Scientist: The surface this binder covers is a patch of helices and loops on a zinc/iron-chelating domain-containing protein from Treponema sp.

The target is: MEAADDRRPFYSDGLHFQCQRCSFCCNGFPGVVLLSEDDLKRLSEWADVTPEQFILLYCRWVEDDSGVKYLSLREKHGNECIFWSEGCGAYEARPVQCSTYPFWTAVLKDETSWKNESCHCPGINKGPLRSREEIDAQFALYKNRRPITKQD

The starting minibinder, 89 residues long, is: GSSELRHIIREAERVAESGDEEELEELIRMLLKQLGSRKVHKPMRNNVEVLMEQAEELMEDPDGEDRRRIFRRLVIILIHFLRKLLQSQ

In silico complex, binder last:
């Protein structure tokens, strides 16, 4: 009887989430913010520069273990995102990676991963119920983004 | 004044197309001085601050690219922001 429906995600009844603007993800967490072509277009228009100019000023290339280089936002001091200024200065133009948080692969892996994320993000388990359908839509946006890679 | 900045921008455009690395570096330093001496309103202020910091870093370490090419790109960006300041003054 397992064949009918045996792959329900732990979030099938939804999860509570509301961004509290705490800024931990902007300045307290070592990581990278990978940009898609759509993200680059949106951010460069927001910053009133060309995409090439945006890359020169706001971005760095990060290399994965296999040698592939990805376009990432640059940091100011240690882990501080280049757009951090008492909040995200580019909030309206946020990359898909940022706007889909916390509905990422690593966070949605299982209930334990979701609980662990609440240790760092006060918006986890707060605010309105996000339905399974809403979570799946955000997760699909996250998974289907295509980070820019460097061609040499 | 305004007329002085317009002259500086015209000269910068000329040097950007034909200047050697040394001419471009001198130009970048002059343009940064012009940009830094002016009042910049939100929302442009953050972008100007980033530009000034990145220009200094790129002049010192141009990310393994040709220095003349990087300096020309910096000049073009600096001109863009100085023109925006002229329009807002």
């Amino acid at each position: 009887m397992e064949a009918a429906d045996d792959r329900r995600p732990f979030y099938s009844d939804g999860l509570h989430f509301q961004c509290q603007r705490c800024s931990f993800c902007c300045n307290g967490f070592p990581g990278v913010v990978l940009l898609s072509e759509d993200d680059l277009k949106r951010l460069s228009e927001w910053a009133d520069v060309t995409p090439e100019q945006f890359i020169l000023l706001y971005c760095r290339w990060v290399e994965d273990d296999s040698g592939v280089k990805y376009l990432s936002l640059r940091e100011k001091h240690g882990n501080e995102c280049i757009f951090w200024s008492e909040g995200c200065g580019a909030y309206e133009a946020r990359p898909v990676q940022c706007s889909t948080y916390p509905f990422w692969t690593a966070v949605l892996k299982d209930e334990t991963s979701w609980k662990n994320e609440s240790c760092h993000c006060p918006g986890i388990n707060k605010g309105p119920l996000r339905s399974r359908e809403e979570i799946d839509a955000q997760f699909a946006l996250y998974k289907n983004r295509r980070p820019i890679t460097k061609q040499d | 004044g305004s007329s002085e900045l317009r002259h500086i921008i015209r000269e910068a455009e000329r040097v950007a197309e034909s200047g050697d690395e040394e001419e471009l570096e001198e130009l970048i330093r002059m343009l940064l001085k012009q940009l830094g001496s002016r009042k910049v309103h939100k929302p442009m202020r953050n972008n100007v601050e980033v530009l000034m910091e990145q220009a200094e870093e790129l002049m010192e370490d141009p990310d393994g690219e040709d220095r003349r090419r990087i300096f020309r790109r910096l000049v073009i960006i600096l001109i863009h922001f100085l023109r925006k300041l002229l329009q807002s003054q």

Colleague: Every structure and binding verdict here comes from computation, not measurement. The binder's third and fourth helices cover the target's hydrophobic Val49, Leu56, Leu57 and Tyr58, with charged residues nearby. Each step mutates the template, meaning the best binder so far.

Scientist: Does Asn47Val with Phe81Met make the binder stick better?

Colleague: No, predicted binding is far worse. Asn47 hydrogen-bonds to target Tyr58, which valine's side chain cannot do, and Phe81 rests on target Val49. The variant has no reliable placement, and either mutation could be responsible.

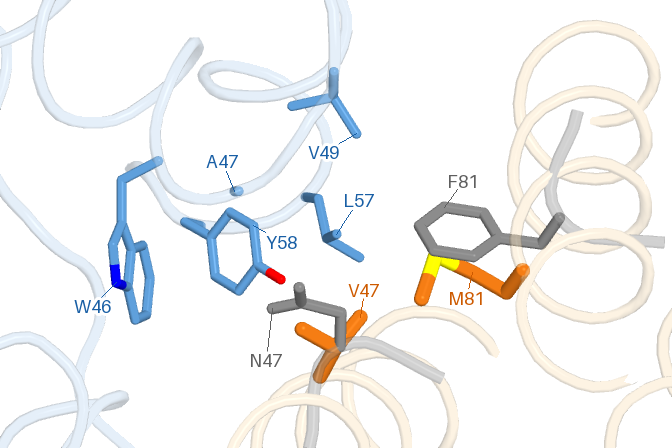
Asn47Val and Phe81Met near target Val49 and Tyr58, with old side chains gray, new ones orange and target residues blue. Only one of the repeated predictions is pictured each time, with dashes for its possible hydrogen bonds; the text goes by what most predictions agree on, which may be fewer bonds.

Scientist: What happens with Gln54Glu and Ile77Asn?

Colleague: Predicted binding drops sharply. In the template, both positions touch target Leu57. Adding charge and polarity beside that leucine may be costly, though the new arrangement is uncertain.

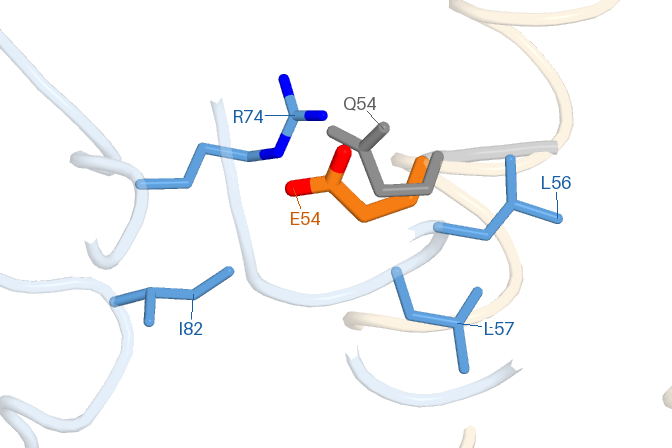
Gln54Glu, overlaid on the template's pose, near target Leu57 and Arg74.

Scientist: Should I keep or drop Ile77Ser with Lys84Tyr?

Colleague: Drop it; modelled binding declines steeply, with no convincing complex. Serine offers target Leu57 less hydrophobic surface, and tyrosine cannot reproduce Lys84's salt bridge to target Asp48. Either could matter.

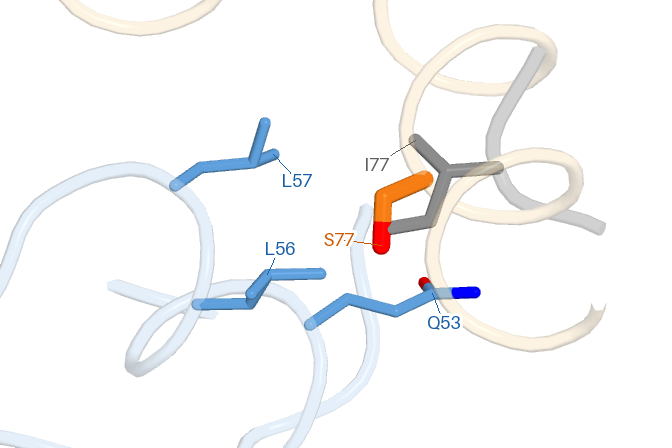
Ile77Ser near target Gln53 and Leu57.

Scientist: How do Asn47Ala, Leu51Trp and Leu58Phe change affinity?

Colleague: They are predicted to lower it greatly. Alanine lacks the amide that bonds to target Tyr58, while bulky rings replace leucines lying against target Leu56 and Leu57. Crowding is plausible, but no trustworthy pose shows it.

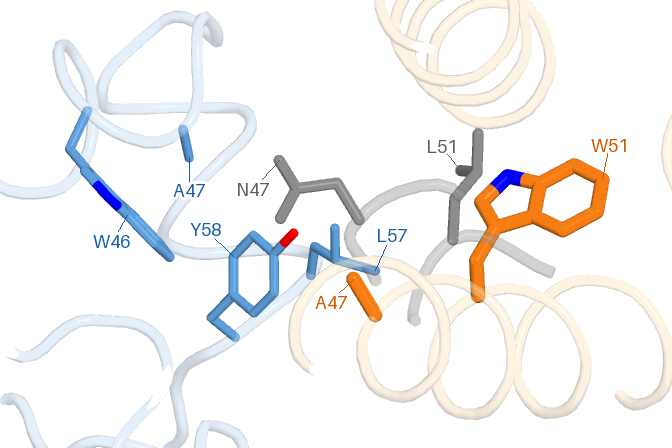
Asn47Ala and Leu51Trp near target Leu57 and Tyr58.

Scientist: Tell me plainly whether Pro43Arg with Asp63His helps or harms.

Colleague: It helps, by prediction, and becomes the template. In a binder loop, His63 hydrogen-bonds to target Arg74, where aspartate has no steady contact. Neither residue at binder position 43 steadily touches the target, though removing proline may stabilize the third helix. Binder Asn47 trades its Tyr58 bond for packing against target Trp46.

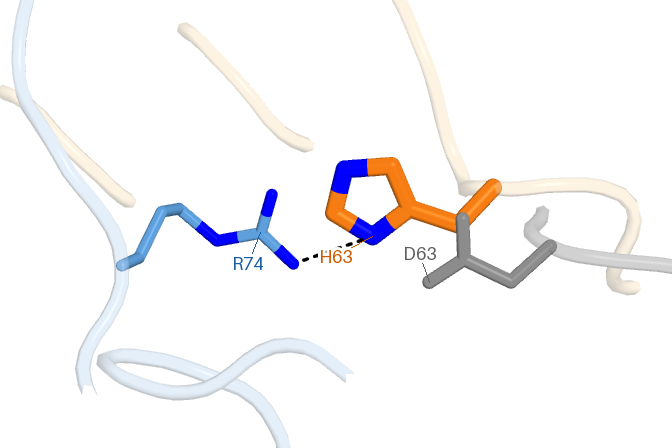
Asp63His beside target Arg74.

Scientist: Do Val50Trp, Leu51Tyr and Arg73Trp make a weaker or stronger binder?

Colleague: A far weaker one, as modelled. Trp50 keeps valine's contact with target Tyr58 and reaches Trp46 and Phe83, while Tyr51 and Trp73 stay on target Leu57 and Leu56. The contacts don't readily explain the loss, although binder Asn47 leaves target Trp46 and binder His80 leaves target Asp48.

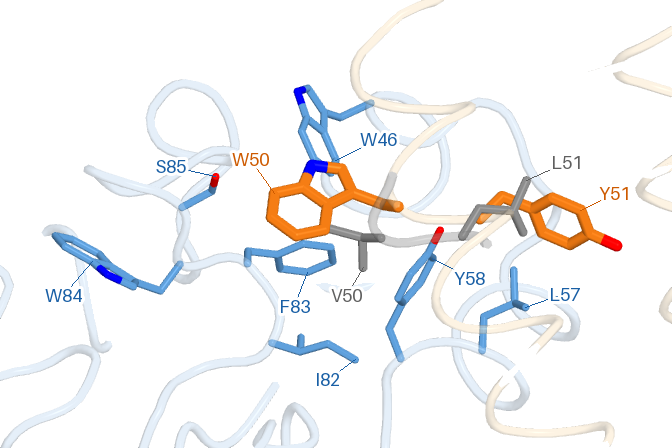
Val50Trp and Leu51Tyr near target Trp46, Leu57, Tyr58 and Phe83.

Scientist: Does Gln54Arg with Phe81Leu improve binding?

Colleague: No, it is predicted to worsen it. Arg54 adds hydrogen bonds to the target backbone at Leu56 and Leu57, but approaches the target's positive Arg74, which loses its bond to binder His63. Leu81 gives up phenylalanine's contacts with target Asp48 and Val49.

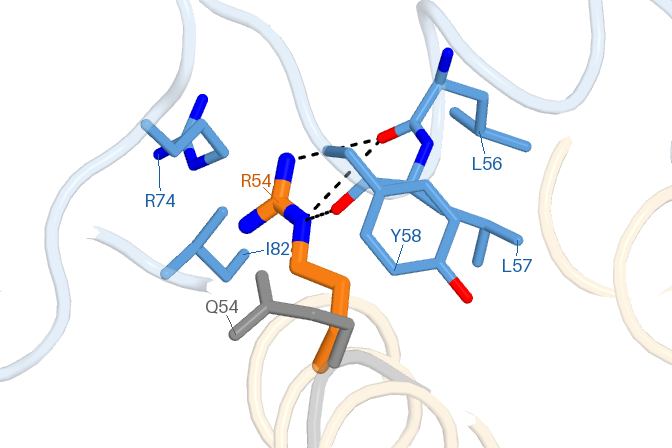
Gln54Arg near target Leu56, Leu57 and Arg74.

Scientist: What happens when Gln54Arg comes with Glu25Leu?

Colleague: Computed binding goes up, giving a new template. Arg54 bonds to the backbone of target Leu57, the binder shifts, and its Arg43 now meets target Trp46 and Ala47. Binder position 25 has no steady contact either way. This casts suspicion on Phe81Leu in the previous step, though neither step isolates Gln54Arg.

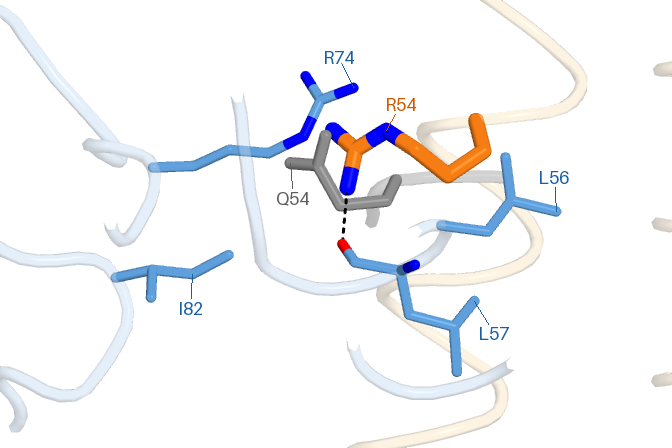
Gln54Arg near target Leu57 and Arg74, with the old binder overlaid on the new pose.

Scientist: Is Val50Gly with Arg54Leu one to keep or drop?

Colleague: Drop it; expected binding falls a long way. Gly50 only grazes target Leu57, losing valine's contact with Tyr58, and glycine may loosen the helix. Leu54 still touches target Leu57 but forfeits the backbone hydrogen bond.

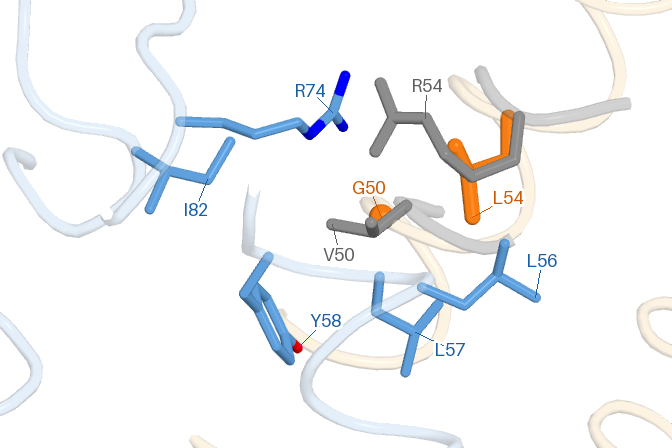
Arg54Leu and Val50Gly near target Leu56, Leu57 and Tyr58.

Scientist: How do Ile8Met and Val50Met change affinity?

Colleague: Predicted affinity is about unchanged, so the template stays. Met50 preserves valine's packing against target Leu57 and Tyr58 and adds Ile82, suggesting room for a flexible hydrophobic chain. Binder position 8 makes no lasting contact.

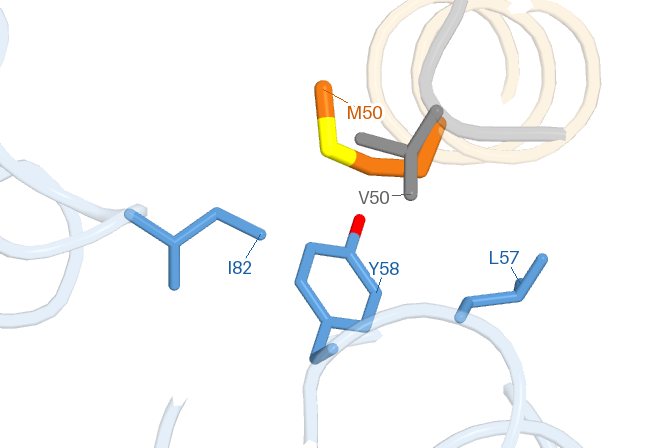
Val50Met near target Leu57, Tyr58 and Ile82.

Scientist: Do Met44Leu, Pro62Glu and Ile77Ala help or harm?

Colleague: They help in the prediction, and all enter the template. Ala77 keeps touching target Gln53 but releases Leu57, which binder Phe81 now reaches. Perhaps a small, helix-friendly residue makes room for the ring. The other two positions lack steady target contacts but may contribute indirectly.

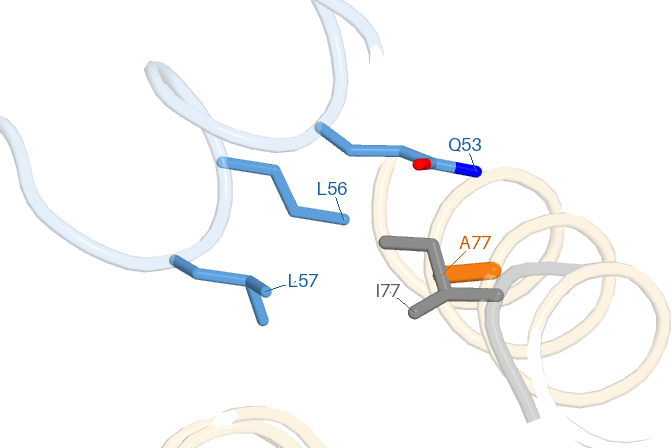
Ile77Ala near target Gln53 and Leu57.

Scientist: Is the binder weaker or stronger with Arg43Glu and Asn47Leu?

Colleague: Much weaker, as computed. Glu43 loses arginine's hold on target Trp46 and Ala47. In this template, Asn47 hydrogen-bonds to target Tyr58 and the backbone of target Ala47, whereas leucine merely leans on Tyr58. Those lost polar links plausibly matter.

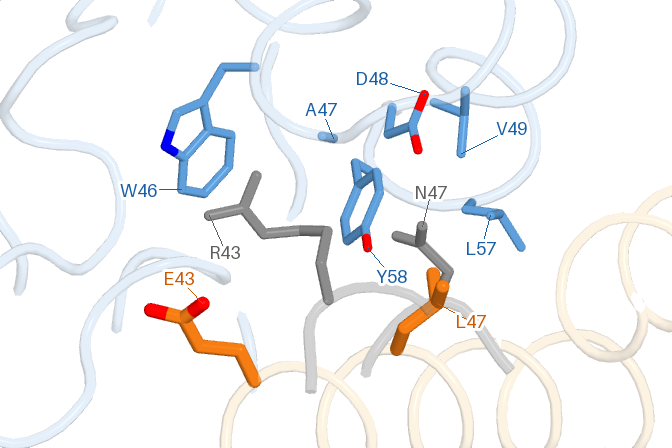
Asn47Leu and Arg43Glu near target Trp46, Ala47 and Tyr58.

Scientist: Does Arg54Tyr with Phe81Lys make it stick better?

Colleague: No, modelled binding is far worse, and no dependable pose emerges. Tyrosine may miss arginine's bond to the target backbone, while lysine puts charge where phenylalanine covers hydrophobic target Val49 and Leu57.

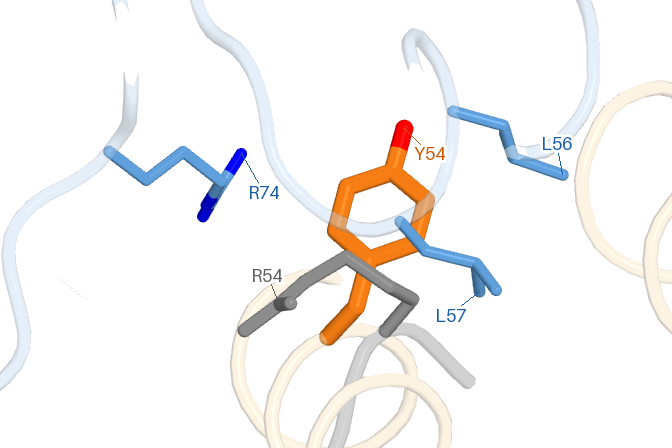
Arg54Tyr, overlaid on the template's pose, near target Leu57 and Arg74.

Scientist: What happens with Arg73Leu and Leu74Gln?

Colleague: Predicted binding stays roughly put, and the template stands. Both positions touch target Leu56 before and after, and Leu73 adds target Glu52, suggesting this spot tolerates varied chemistry.

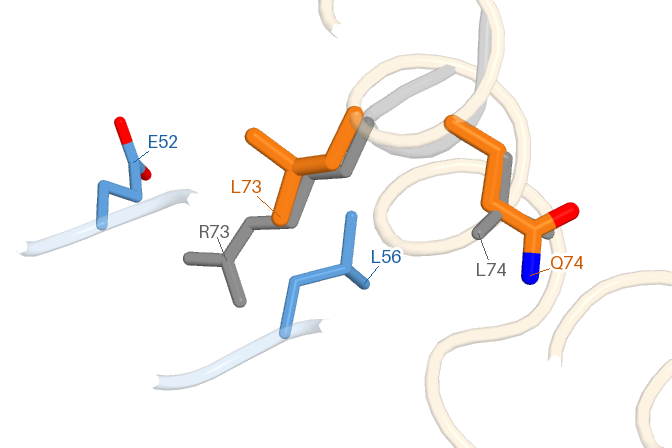
Arg73Leu and Leu74Gln near target Glu52 and Leu56.

Scientist: Do I keep or drop Val50Met, Arg73Lys and Phe81Ile?

Colleague: Drop them; computed binding declines. Lys73 gains a salt bridge to target Glu52, but Met50, Arg54 and Ile81 all lose target Leu57, and Ile81 also loses Val49. Since Val50Met appears tolerated in an earlier step, the missing ring is a reasonable suspect.

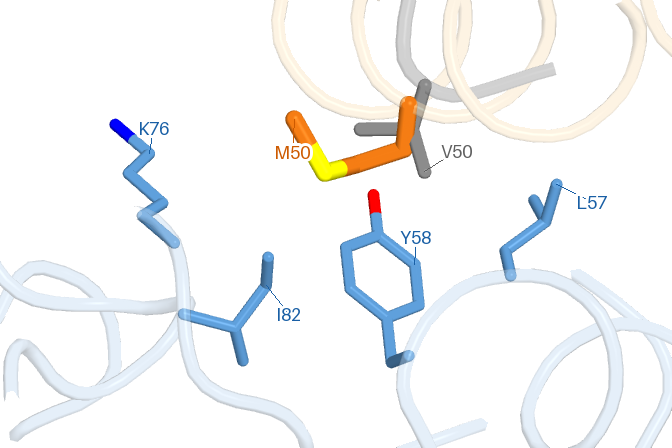
Val50Met near target Leu57, Tyr58 and Ile82.

Scientist: How do Asn47Leu and Glu57Ser change affinity?

Colleague: They are expected to lower it substantially. Leu47 touches target Leu57 instead of hydrogen-bonding to Ala47 and Tyr58, and Ser57 loses glutamate's salt bridge to target Arg74. That bridge may offset repulsion between this arginine and binder Arg54.

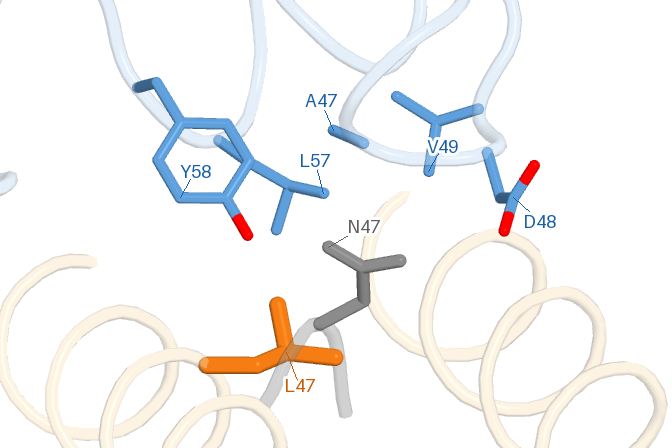
Asn47Leu near target Ala47, Leu57 and Tyr58.

Scientist: Plainly, do Asn47Ile, His80Phe and Lys84Tyr help or harm?

Colleague: They harm predicted binding badly, leaving the pose unresolved. They replace the polar partners of target Tyr58, Gln53 and Asp48, respectively, and greasier side chains probably cannot substitute for the lost hydrogen bonds and salt bridge.

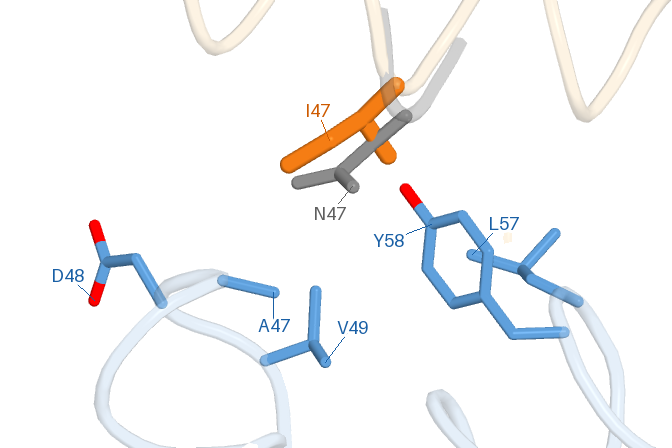
Asn47Ile near target Ala47 and Tyr58.

Scientist: Does Arg43Ile with Phe81Met weaken or strengthen the binder?

Colleague: Neither; it is predicted to be about equivalent, so the template stays. Ile43 retains packing against target Trp46 and Ala47 without arginine's hydrogen bond, and Met81 keeps target Leu57 but not Val49. New hydrogen bonds elsewhere, to target Tyr58 and Asp48, may compensate.

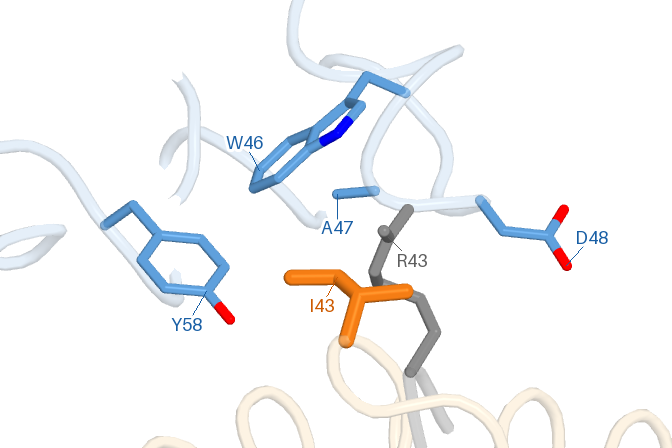
Arg43Ile near target Trp46 and Ala47.

Scientist: Which design is best overall?

Colleague: The one carrying Glu25Leu, Pro43Arg, Met44Leu, Gln54Arg, Pro62Glu, Asp63His and Ile77Ala. It is predicted to bind far better than the start, with a confidently modelled interface.

Its sequence is: GSSELRHIIREAERVAESGDEEELLELIRMLLKQLGSRKVHKRLRNNVEVLMERAEELMEDEHGEDRRRIFRRLVIALIHFLRKLLQSQ

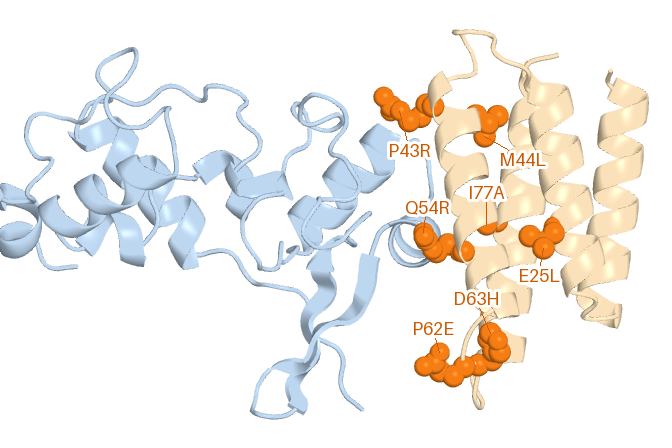
The final complex, with the target pale blue, the binder pale orange and side chains differing from the start as orange spheres.

Scientist: So what does this target want from a binder?

Colleague: The predictions favor hydrophobic cover for target Val49, Leu57 and Tyr58, supplied by valine or methionine at binder position 50, Leu51 and Phe81, with small Ala77 alongside. Around that, they favor polar binder residues: Asn47 bonding to target Ala47 and Tyr58, Arg43 and Arg54 reaching the target backbone, and Glu57 and Lys84 pairing with target Arg74 and Asp48. Binder positions 73 and 74 look more forgiving.

They disfavor hydrophobic replacements for Asn47, glycine at 50, bulky aromatics at 50 and 51, and polar residues at 77. At 81, variants with leucine, isoleucine or lysine fare worse, and methionine holds up in only one setting. Because every step combines mutations, these individual preferences remain inferences.